Changing an antibody Fv against a Myxococcota cytochrome c

The target was a cytochrome c from Myxococcota, possibly one domain of the protein: MTKPVPWIFLLALSTFACSASTSSRVSTINGLKGDATAGKSVYTSNCASCHGSDAKSGSARESLPSKSASTAYAQIIDGKGSMPSFDNLSDQDIANVWAYVQSLK

The starting design was an antibody Fv with heavy and light chains: VH: EVKLVESGGGLVKPGGSLKLSCAASGFTVSKVAMSWVRQSPEKRLEWVAEVARHRGRIYYPDTVTGRFTISRDNAKNILYLEMSSLRSEDTAMYYCTRDPGEGSSLSVFDYWGQGTLVTVSA VL: DILLTQSPASLSASVGETVTITCRASENVDRDFAWYQQKQGKSPQLLVYNADKLEEGVPSRFSGSGSDTQFSLKINTLQPEDFGTYYCQHDVSHPWTFGGGTKLEIK

Here is the predicted structure of the unmutated complex.
Amino acid sequence: MTKPVPWIFLLALSTFACSASTSSRVSTINGLKGDATAGKSVYTSNCASCHGSDAKSGSARESLPSKSASTAYAQIIDGKGSMPSFDNLSDQDIANVWAYVQSLK
Amino acid sequence: EVKLVESGGGLVKPGGSLKLSCAASGFTVSKVAMSWVRQSPEKRLEWVAEVARHRGRIYYPDTVTGRFTISRDNAKNILYLEMSSLRSEDTAMYYCTRDPGEGSSLSVFDYWGQGTLVTVSA
Amino acid sequence: DILLTQSPASLSASVGETVTITCRASENVDRDFAWYQQKQGKSPQLLVYNADKLEEGVPSRFSGSGSDTQFSLKINTLQPEDFGTYYCQHDVSHPWTFGGGTKLEIK
């Protein structure tokens, strides 16, 4: 029979108690060196379906390479519009994916 | 055809409560971010609530946090705004709005209803 | 919160003229910026997103420009249906905020 997915209960469990603030994470990420090679797999897995392989022409209706780094980091962490939050990505993953996006200029 | 129709506005005394409804057609409310935007008698626009697609995050500005609750009924395709502890400053036309289509990373309001008037007066 | 300051607050112009409305943001908003038109007695309607992209169905006589903190909406060859109030909005980070509006009136 159809059952509610118990998995959804677990996802609602805990999102906040010890999370660094978005601004604190952005500051940390600004100090990291991004690795575009590592970032490509993060981008392909998490971003390409909406932003396109070129980071410009996807259904997100946005050209990513022209954004400022700090704005991009905050939006990845918090989500925006129909874009989900990716606050589960590490600071280094976010730096890496941004380096990859910049290589698409 | 995308259509948004608000209802539930009216006259209420300070400290009172109202629940606004927004019936949506032409799209599925759970697949896009949806918002409420209000317009004061002075014609100033203020965004007052957002629910992201699916089980996404809910956001409020400080002006209404703790007093307003946005929610949606996916089975009925309806967006709600529950308002409590209403103040005279909450007097406005309340518009139901949506962000651009599925997959968009924009937080702009591409469709607006005609609005429902809320008047908070003694 | 990011304050958007529109100027002018009101503007009189004749059909056929070209007008420009400006909006300044108190902080950098990149190109995460939109313009709306509200005709008397109607709901606002989206005109421009991402600073310079026209929403579908918007006439090409409208154009947006700018980035970071300075933005403009230009209306070439005003038509009778263009009179109303125009609002700017940023979508860089919560809370989303609007400018105070520019009322465009027939001269």
């Amino acid at each position: 029979m159809t059952k509610p997915v118990p998995w959804i209960f677990l996802l609602a469990l805990s999102t906040f108690a010890c999370s660094a603030s978005t601004s604190s994470r952005v500051s940390t990420i600004n100090g990291l060196k991004g690795d575009a090679t590592a970032g490509k797999s993060v981008y392909t897995s998490n971003c390409a379906s909406c932003h396109g392989s070129d980071a410009k022409s996807g259904s997100a209706r946005e050209s990513l390479p022209s954004k400022s780094a700090s704005t991009a980091y905050a939006q990845i962490i918090d989500g925006k519009g129909s874009m989900p939050s990716f606050d589960n990505l590490s600071d280094q993953d976010i730096a890496n994916v941004w380096a990859y996006v910049q290589s698409l200029k | 055809e995308v259509k948004l129709v608000e209802s539930g506005g009216g006259l209420v005394k300070p400290g009172g409560s109202l629940k606004l409804s927004c019936a949506a057609s032409g799209f599925t409310v759970s697949k896009v971010a949806m918002s409420w935007v209000r317009q004061s008698p002075e014609k100033r626009l203020e965004w007052v609530a957002e629910v992201a697609r699916h089980r996404g995050r809910i956001y409020y500005p400080d002006t209404v946090t703790g007093r307003f609750t946005i929610s949606r009924d996916n089975a009925k395709n309806i967006l709600y705004l529950e308002m409590s502890s209403l103040r005279s400053e909450d007097t406005a036309m309340y518009y139901c709005t949506r962000d651009p289509g599925e997959g968009s990373s924009l937080s702009v309001f591409d469709y607006w209803g005609q609005g429902t008037l809320v008047t908070v007066s003694a | 919160d990011i304050l958007l300051t529109q100027s002018p607050a009101s503007l009189s112009a004749s059909v056929g003229e070209t007008v420009t409305i400006t909006c300044r943001a108190s902080e950098n908003v990149d190109r995460d910026f939109a313009w709306y038109q509200q005709k008397q007695g109607k709901s606002p309607q989206l005109l421009v997103y991402n600073a310079d992209k026209l929403e579908e169905g918007v006439p090409s006589r409208f154009s947006g420009s700018g980035s970071d903190t300075q933005f403009s909406l230009k209306i070439n060859t005003l038509q009778p249906e263009d009179f109303g109030t125009y609002y700017c909005q940023h979508d860089v980070s919560h809370p989303w905020t609007f400018g105070g509006g520019t009322k465009l009136e027939i001269k």

Residues are numbered sequentially along each chain, not by an antibody scheme, and binder residues are marked heavy or light. All structures and binding effects here are computed estimates that only experiments could confirm.

The site was mostly loops, including target Ser59 to Glu62, Ser66 to Ser68 and Lys80 to Met83, with helical residues such as Cys50, Thr71, Gln75 and Asp78 alongside. At the start, heavy CDR-H3 lay against the loops around target Ala60 and Ser82, while CDR-H2 reached the acidic Asp78 and Asp87. The light chain faced the basic target residues Arg61, Lys67 and Lys80.

1. Heavy G103D and S107A, both in CDR-H3, together raised predicted affinity. Heavy Gly103 had only grazed the target, whereas Asp103 packed against target Cys50 and Ser59 and hydrogen-bonded to Ser59. Heavy Ala107 still rested on target Lys80 but gave up the serine's hydrogen bond to the Gly81 backbone. Nearby, heavy Gly101 gained a backbone hydrogen bond to target Ser82. The aspartate's new contacts may explain the gain, but neither change was tested alone. Both were carried forward.

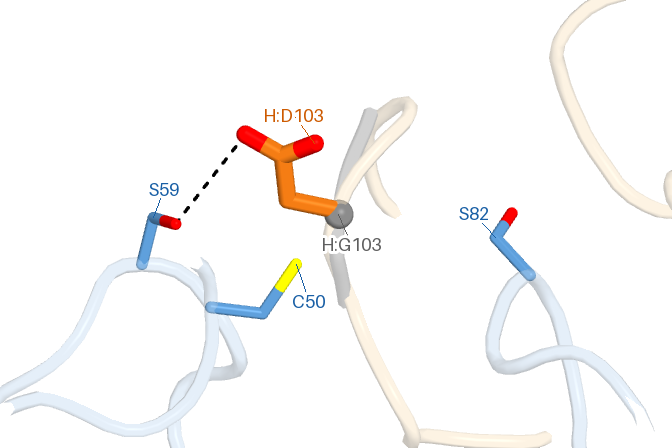
Heavy G103D is shown with target Cys50, Ser59 and Ser82; in the close-ups, the old side chain is gray, the new one orange and the target blue. In every panel, a dashed line is a polar contact in that particular model; the description keeps to bonds found in a majority of the models.

2. Light D32E, in CDR-L1, was disfavored by the calculation and was dropped. Like the aspartate, the glutamate formed salt bridges with target Lys67 and Lys80, hydrogen-bonded to Gln75 and sat near the like-charged Glu62. However, heavy Ser104 lost its backbone hydrogen bond to target Met83, and heavy Leu106 came off Glu62. The extra methylene may have shifted the fit, even though the charge was unchanged.

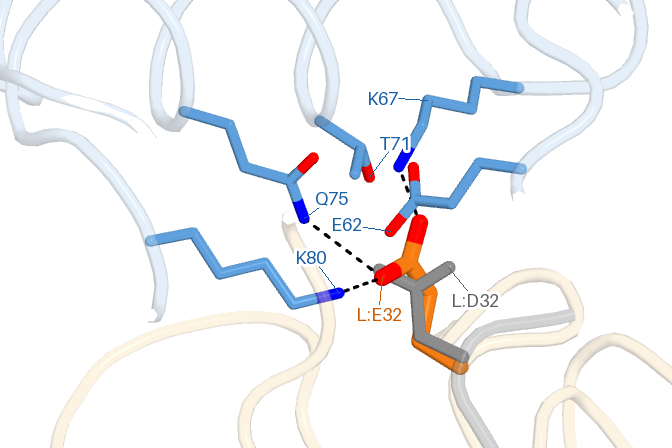
Light D32E is shown with target Glu62, Lys67, Thr71, Gln75 and Lys80.

3. Heavy Y59W in CDR-H2 and D99R in CDR-H3 left predicted affinity about where it was. In the best design so far, heavy Tyr59 only brushed target Asp78, as heavy Asp99 did Gly81, and the larger replacements packed against those same residues. Hydrogen bonds from CDR-H3 were rearranged, appearing at target Ala60 and Ser82 and disappearing at Met83. The added contact brought no net benefit, and neither change was kept.

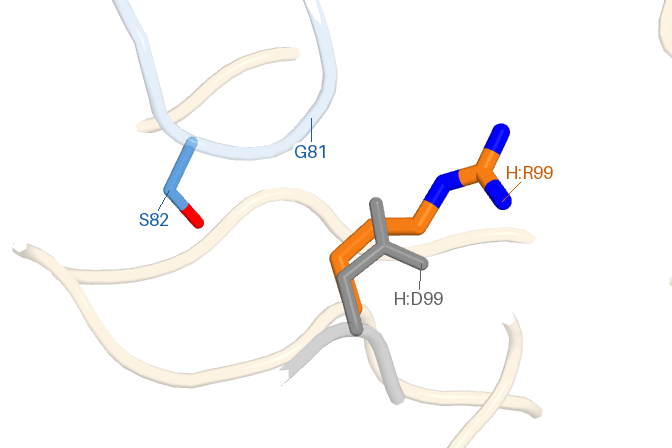
Heavy D99R is shown with target Gly81 and Ser82.

4. Heavy S105Y, in CDR-H3, was predicted to destabilize the complex. The serine had hydrogen-bonded to target Glu62, paired backbone to backbone with Ala60 and packed on Met83. The tyrosine spread across target Cys50, His51, Ala60, Ser82 and Met83 but made neither hydrogen bond, and heavy Asp103 lost its hold on Cys50 and Ser59. The broader packing apparently could not repay those losses, so the serine stayed.

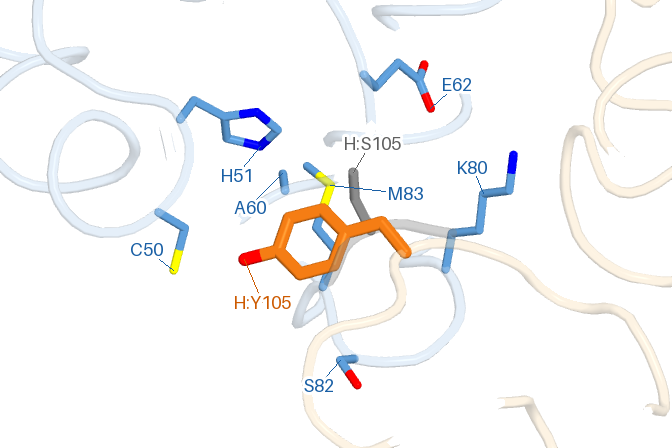
Heavy S105Y is shown with target Cys50, His51, Ala60, Glu62, Lys80, Ser82 and Met83.

5. Heavy Y59R and A107L were together predicted to be harmless, though no improvement. Heavy Arg59 hydrogen-bonded to the backbone of target Asp78, which the tyrosine had scarcely reached. Heavy Leu107, despite being larger than alanine, only skimmed target Lys80 and Gly81, while light Trp96 took up packing on Lys80. Gains and losses may have canceled, and the pair was set aside.

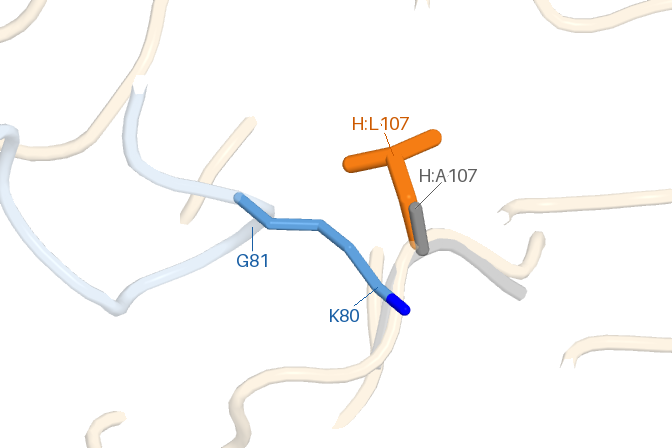
Heavy A107L is shown with target Lys80 and Gly81.

6. With heavy D103S and L106F, both in CDR-H3, predicted affinity was lower. Heavy Ser103 hydrogen-bonded to target Ser59 but no longer packed on Cys50. Heavy Phe106 covered target Arg61 and Glu62 as the leucine had, yet light Tyr49 lost its packing on Arg61 and light Asn50 its hydrogen bond to that residue's backbone. Heavy Ser105 also lost its backbone bond to target Ala60. The ring may have crowded this junction of the two chains, although either change could have been responsible. Both were discarded.

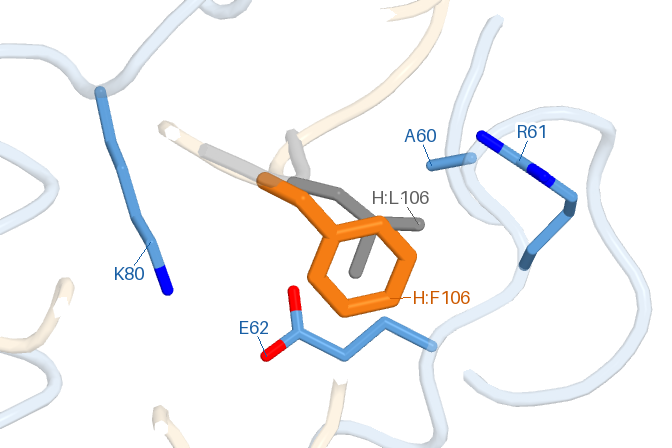
Heavy L106F is shown with target Ala60, Arg61, Glu62 and Lys80.

7. Heavy D99N alone made no appreciable difference to the score. Asparagine is about the size of aspartate, but it is neutral and can donate hydrogen bonds. It settled more closely on target Gly81, and heavy Ser104 gained a hydrogen bond to the target Ala60 backbone. These additions evidently counted for little, and the best design so far stood.

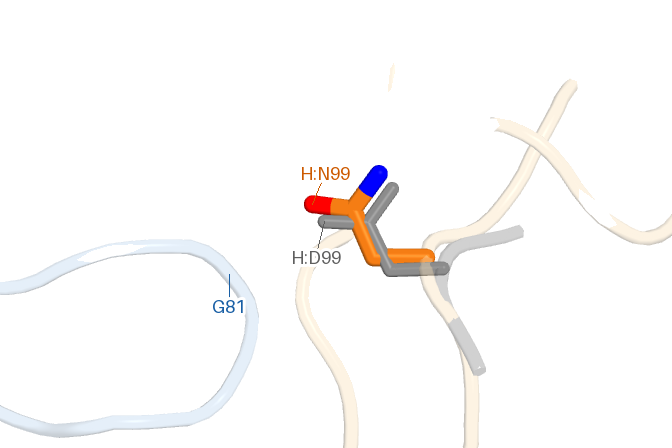
Heavy D99N is shown with target Gly81.

8. Heavy S105D was predicted to be very harmful and was not kept. The aspartate packed among target Ala60, Glu62 and Met83 but lost the serine's hydrogen bonds to Ala60 and Glu62. It also put a negative charge beside Glu62, where a hydroxyl had been able to donate a bond. Both replacements at this position lost the same bonds, and charge repulsion plausibly made this one costlier than tyrosine.

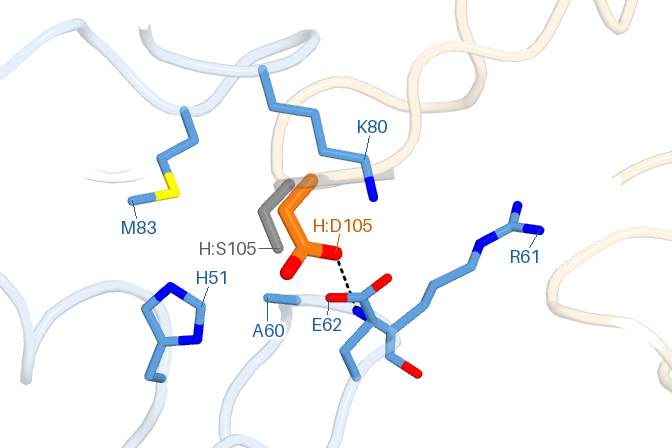
Heavy S105D is shown with target His51, Ala60, Arg61, Glu62, Lys80 and Met83.

9. Heavy S104G, in CDR-H3, was inferior by the score, so the serine remained. The backbone hydrogen bonds to target Ser82 and Met83 survived, and the contacts did not explain the result. One possibility is that glycine made the loop more flexible and less inclined to hold its bound shape.

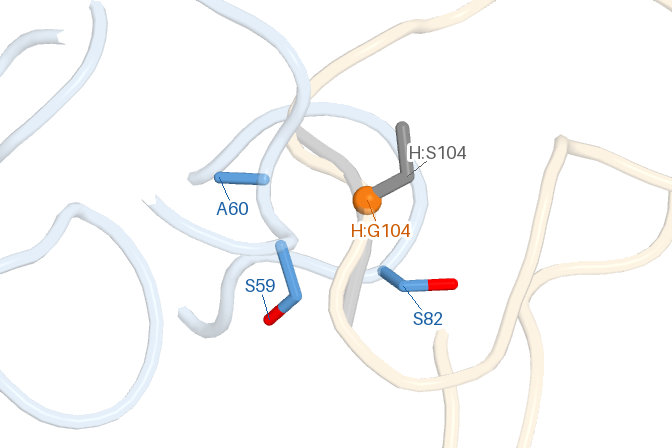
Heavy S104G is shown with target Ser59, Ala60 and Ser82.

10. The calculation disfavored light V92A, in CDR-L3. The backbone hydrogen bond to target Gln75 persisted, but alanine lost the valine's packing against Thr71, and heavy Ser104 lost its backbone bond to target Met83. Threonine offers a methyl group for nonpolar contact, which the branched valine was probably better able to reach. Valine was retained.

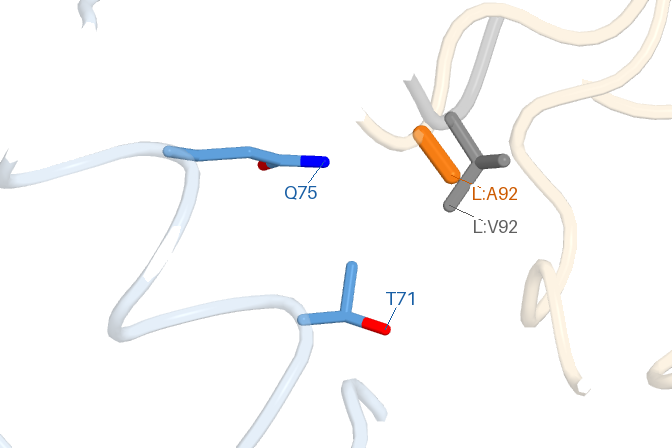
Light V92A is shown with target Thr71 and Gln75.

11. Heavy D110L, near the end of CDR-H3, was predicted to stabilize the complex and was carried forward. The aspartate had made no lasting target contact, and the leucine only grazed target Arg61. Elsewhere, heavy Asp99 gained hydrogen bonds to the side chain and backbone of target Ser82, while heavy Asp103, Ser104 and Ser105 lost bonds to target Ser59, Ser82 and Ala60, respectively. This mixed exchange did not clearly account for the gain, which may have come indirectly from reshaping the loop's base.

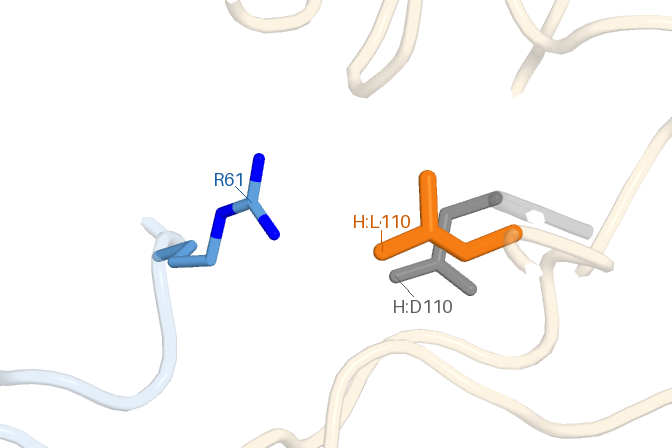
Heavy D110L is shown with target Arg61.

12. Heavy D99N, now made alongside heavy Leu110, was predicted to be helpful and joined the best design so far. The asparagine kept a hydrogen bond to the side chain of target Ser82, gave up the one to its backbone and packed on Gly81. Heavy Asp103 regained its bond to target Ser59, and heavy Ser104 bonded to Ala60 and Ser82 while releasing Met83. The same change had been neutral in step 7, so its value depended on D110L, perhaps because position 99 now lay within reach of target Ser82.

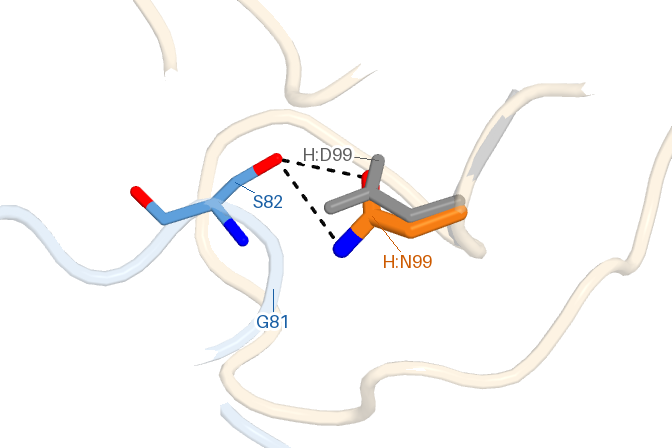
Heavy D99N is shown with target Gly81 and Ser82.

13. Heavy D103A with light D91T, in CDR-L3, gave much lower predicted affinity. Heavy Ala103 still touched target Ser59 but lost the hydrogen bond to it and the packing on Cys50. Light Thr91 kept a backbone hydrogen bond to target Lys80 but lost the salt bridge and packing. Removing a like charge near target Glu62 evidently did not compensate. The cost could not be divided between the changes, and both aspartates stayed.

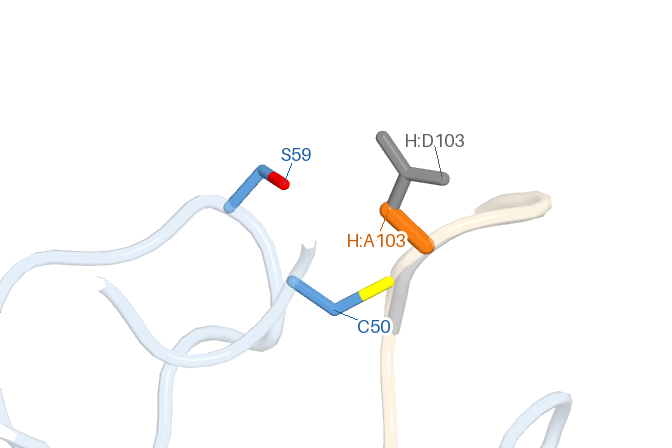
Heavy D103A is shown with target Cys50 and Ser59.

14. Light D30E in CDR-L1 and V92P in CDR-L3 were strongly disfavored by the calculation as a pair. Light Glu30 reproduced the aspartate's contacts with target Lys67, Ser68 and Thr71. Light Pro92 kept the backbone bond to target Gln75 but, like alanine in step 10, lost the packing on Thr71. The contacts alone did not explain so large a drop; proline's rigid backbone or glutamate's extra length may have contributed. Neither was adopted.

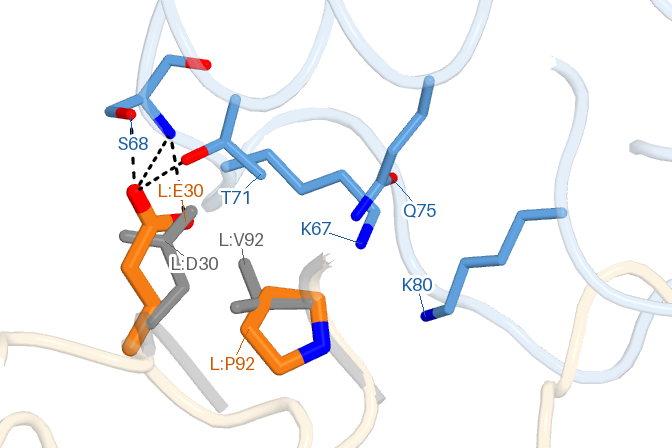
Light D30E and V92P are shown with target Lys67, Ser68, Thr71, Gln75 and Lys80.

15. Heavy G101V, in CDR-H3, was far inferior by the score and was discarded. The glycine had made a backbone hydrogen bond to target Ser82, whereas the valine merely brushed Ser59, Arg61 and Ser82. Heavy Glu102 picked up a backbone bond to target Ser82, but heavy Asn99 lost Gly81 and Ser82, and heavy Asp103 stopped packing on Ser59. The loop probably needed glycine's small size or backbone freedom here.

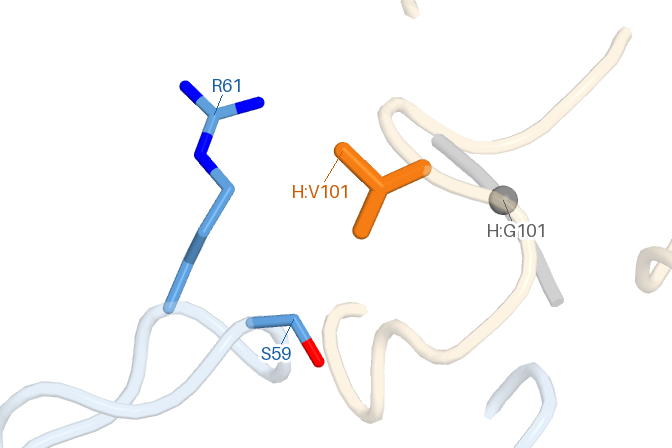
Heavy G101V is shown with target Ser59 and Arg61.

The best design overall came from step 12 and carried heavy D99N, G103D, S107A and D110L, with the light chain unchanged. It was far superior to the start by the score, and its interface was predicted with confidence.

Its sequence was: VH: EVKLVESGGGLVKPGGSLKLSCAASGFTVSKVAMSWVRQSPEKRLEWVAEVARHRGRIYYPDTVTGRFTISRDNAKNILYLEMSSLRSEDTAMYYCTRNPGEDSSLAVFLYWGQGTLVTVSA VL: DILLTQSPASLSASVGETVTITCRASENVDRDFAWYQQKQGKSPQLLVYNADKLEEGVPSRFSGSGSDTQFSLKINTLQPEDFGTYYCQHDVSHPWTFGGGTKLEIK

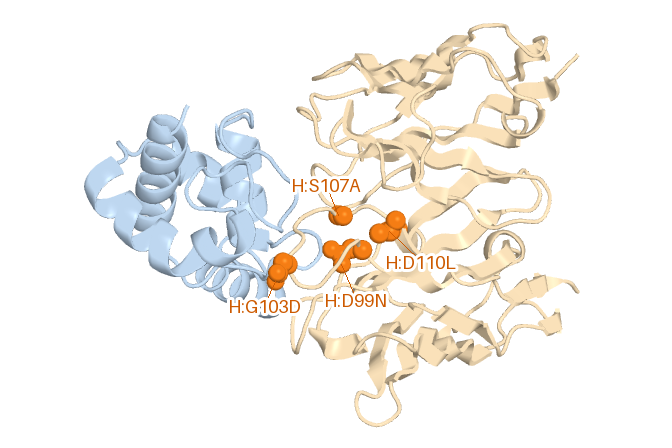
The whole final complex is shown with the target pale blue, the binder pale orange and the side chains that differ from the start as orange spheres.

Against this target, the predictions favored a CDR-H3 of mostly small residues bonding to the loops around target Ala60 and Ser82. That meant glycine at heavy 101, serine at heavy 104 and a small, uncharged hydrogen-bond donor at heavy 105, facing target Glu62. Leucine was preferred to aspartate at heavy 110, and with it came a preference for asparagine at heavy 99. Aspartate at heavy 103, alanine at 107 and leucine at 106 belonged to the favored design, though these positions were only varied in pairs.

On the light chain, the predictions favored a short acid at 32, between target Lys67 and Lys80, and valine at 92, against Thr71. Paired changes also supported keeping light Asp30 and Asp91. The salt bridges from heavy Arg57 to target Asp78 and Asp87, and from light Glu55 to target Arg61, were present in both the starting and final models but went untested. Heavy 59 appeared tolerant of other large side chains. The calculation argued against bulk at heavy 101 or 105, negative charge at heavy 105, a longer acid at light 32, and giving up the packing at light 92.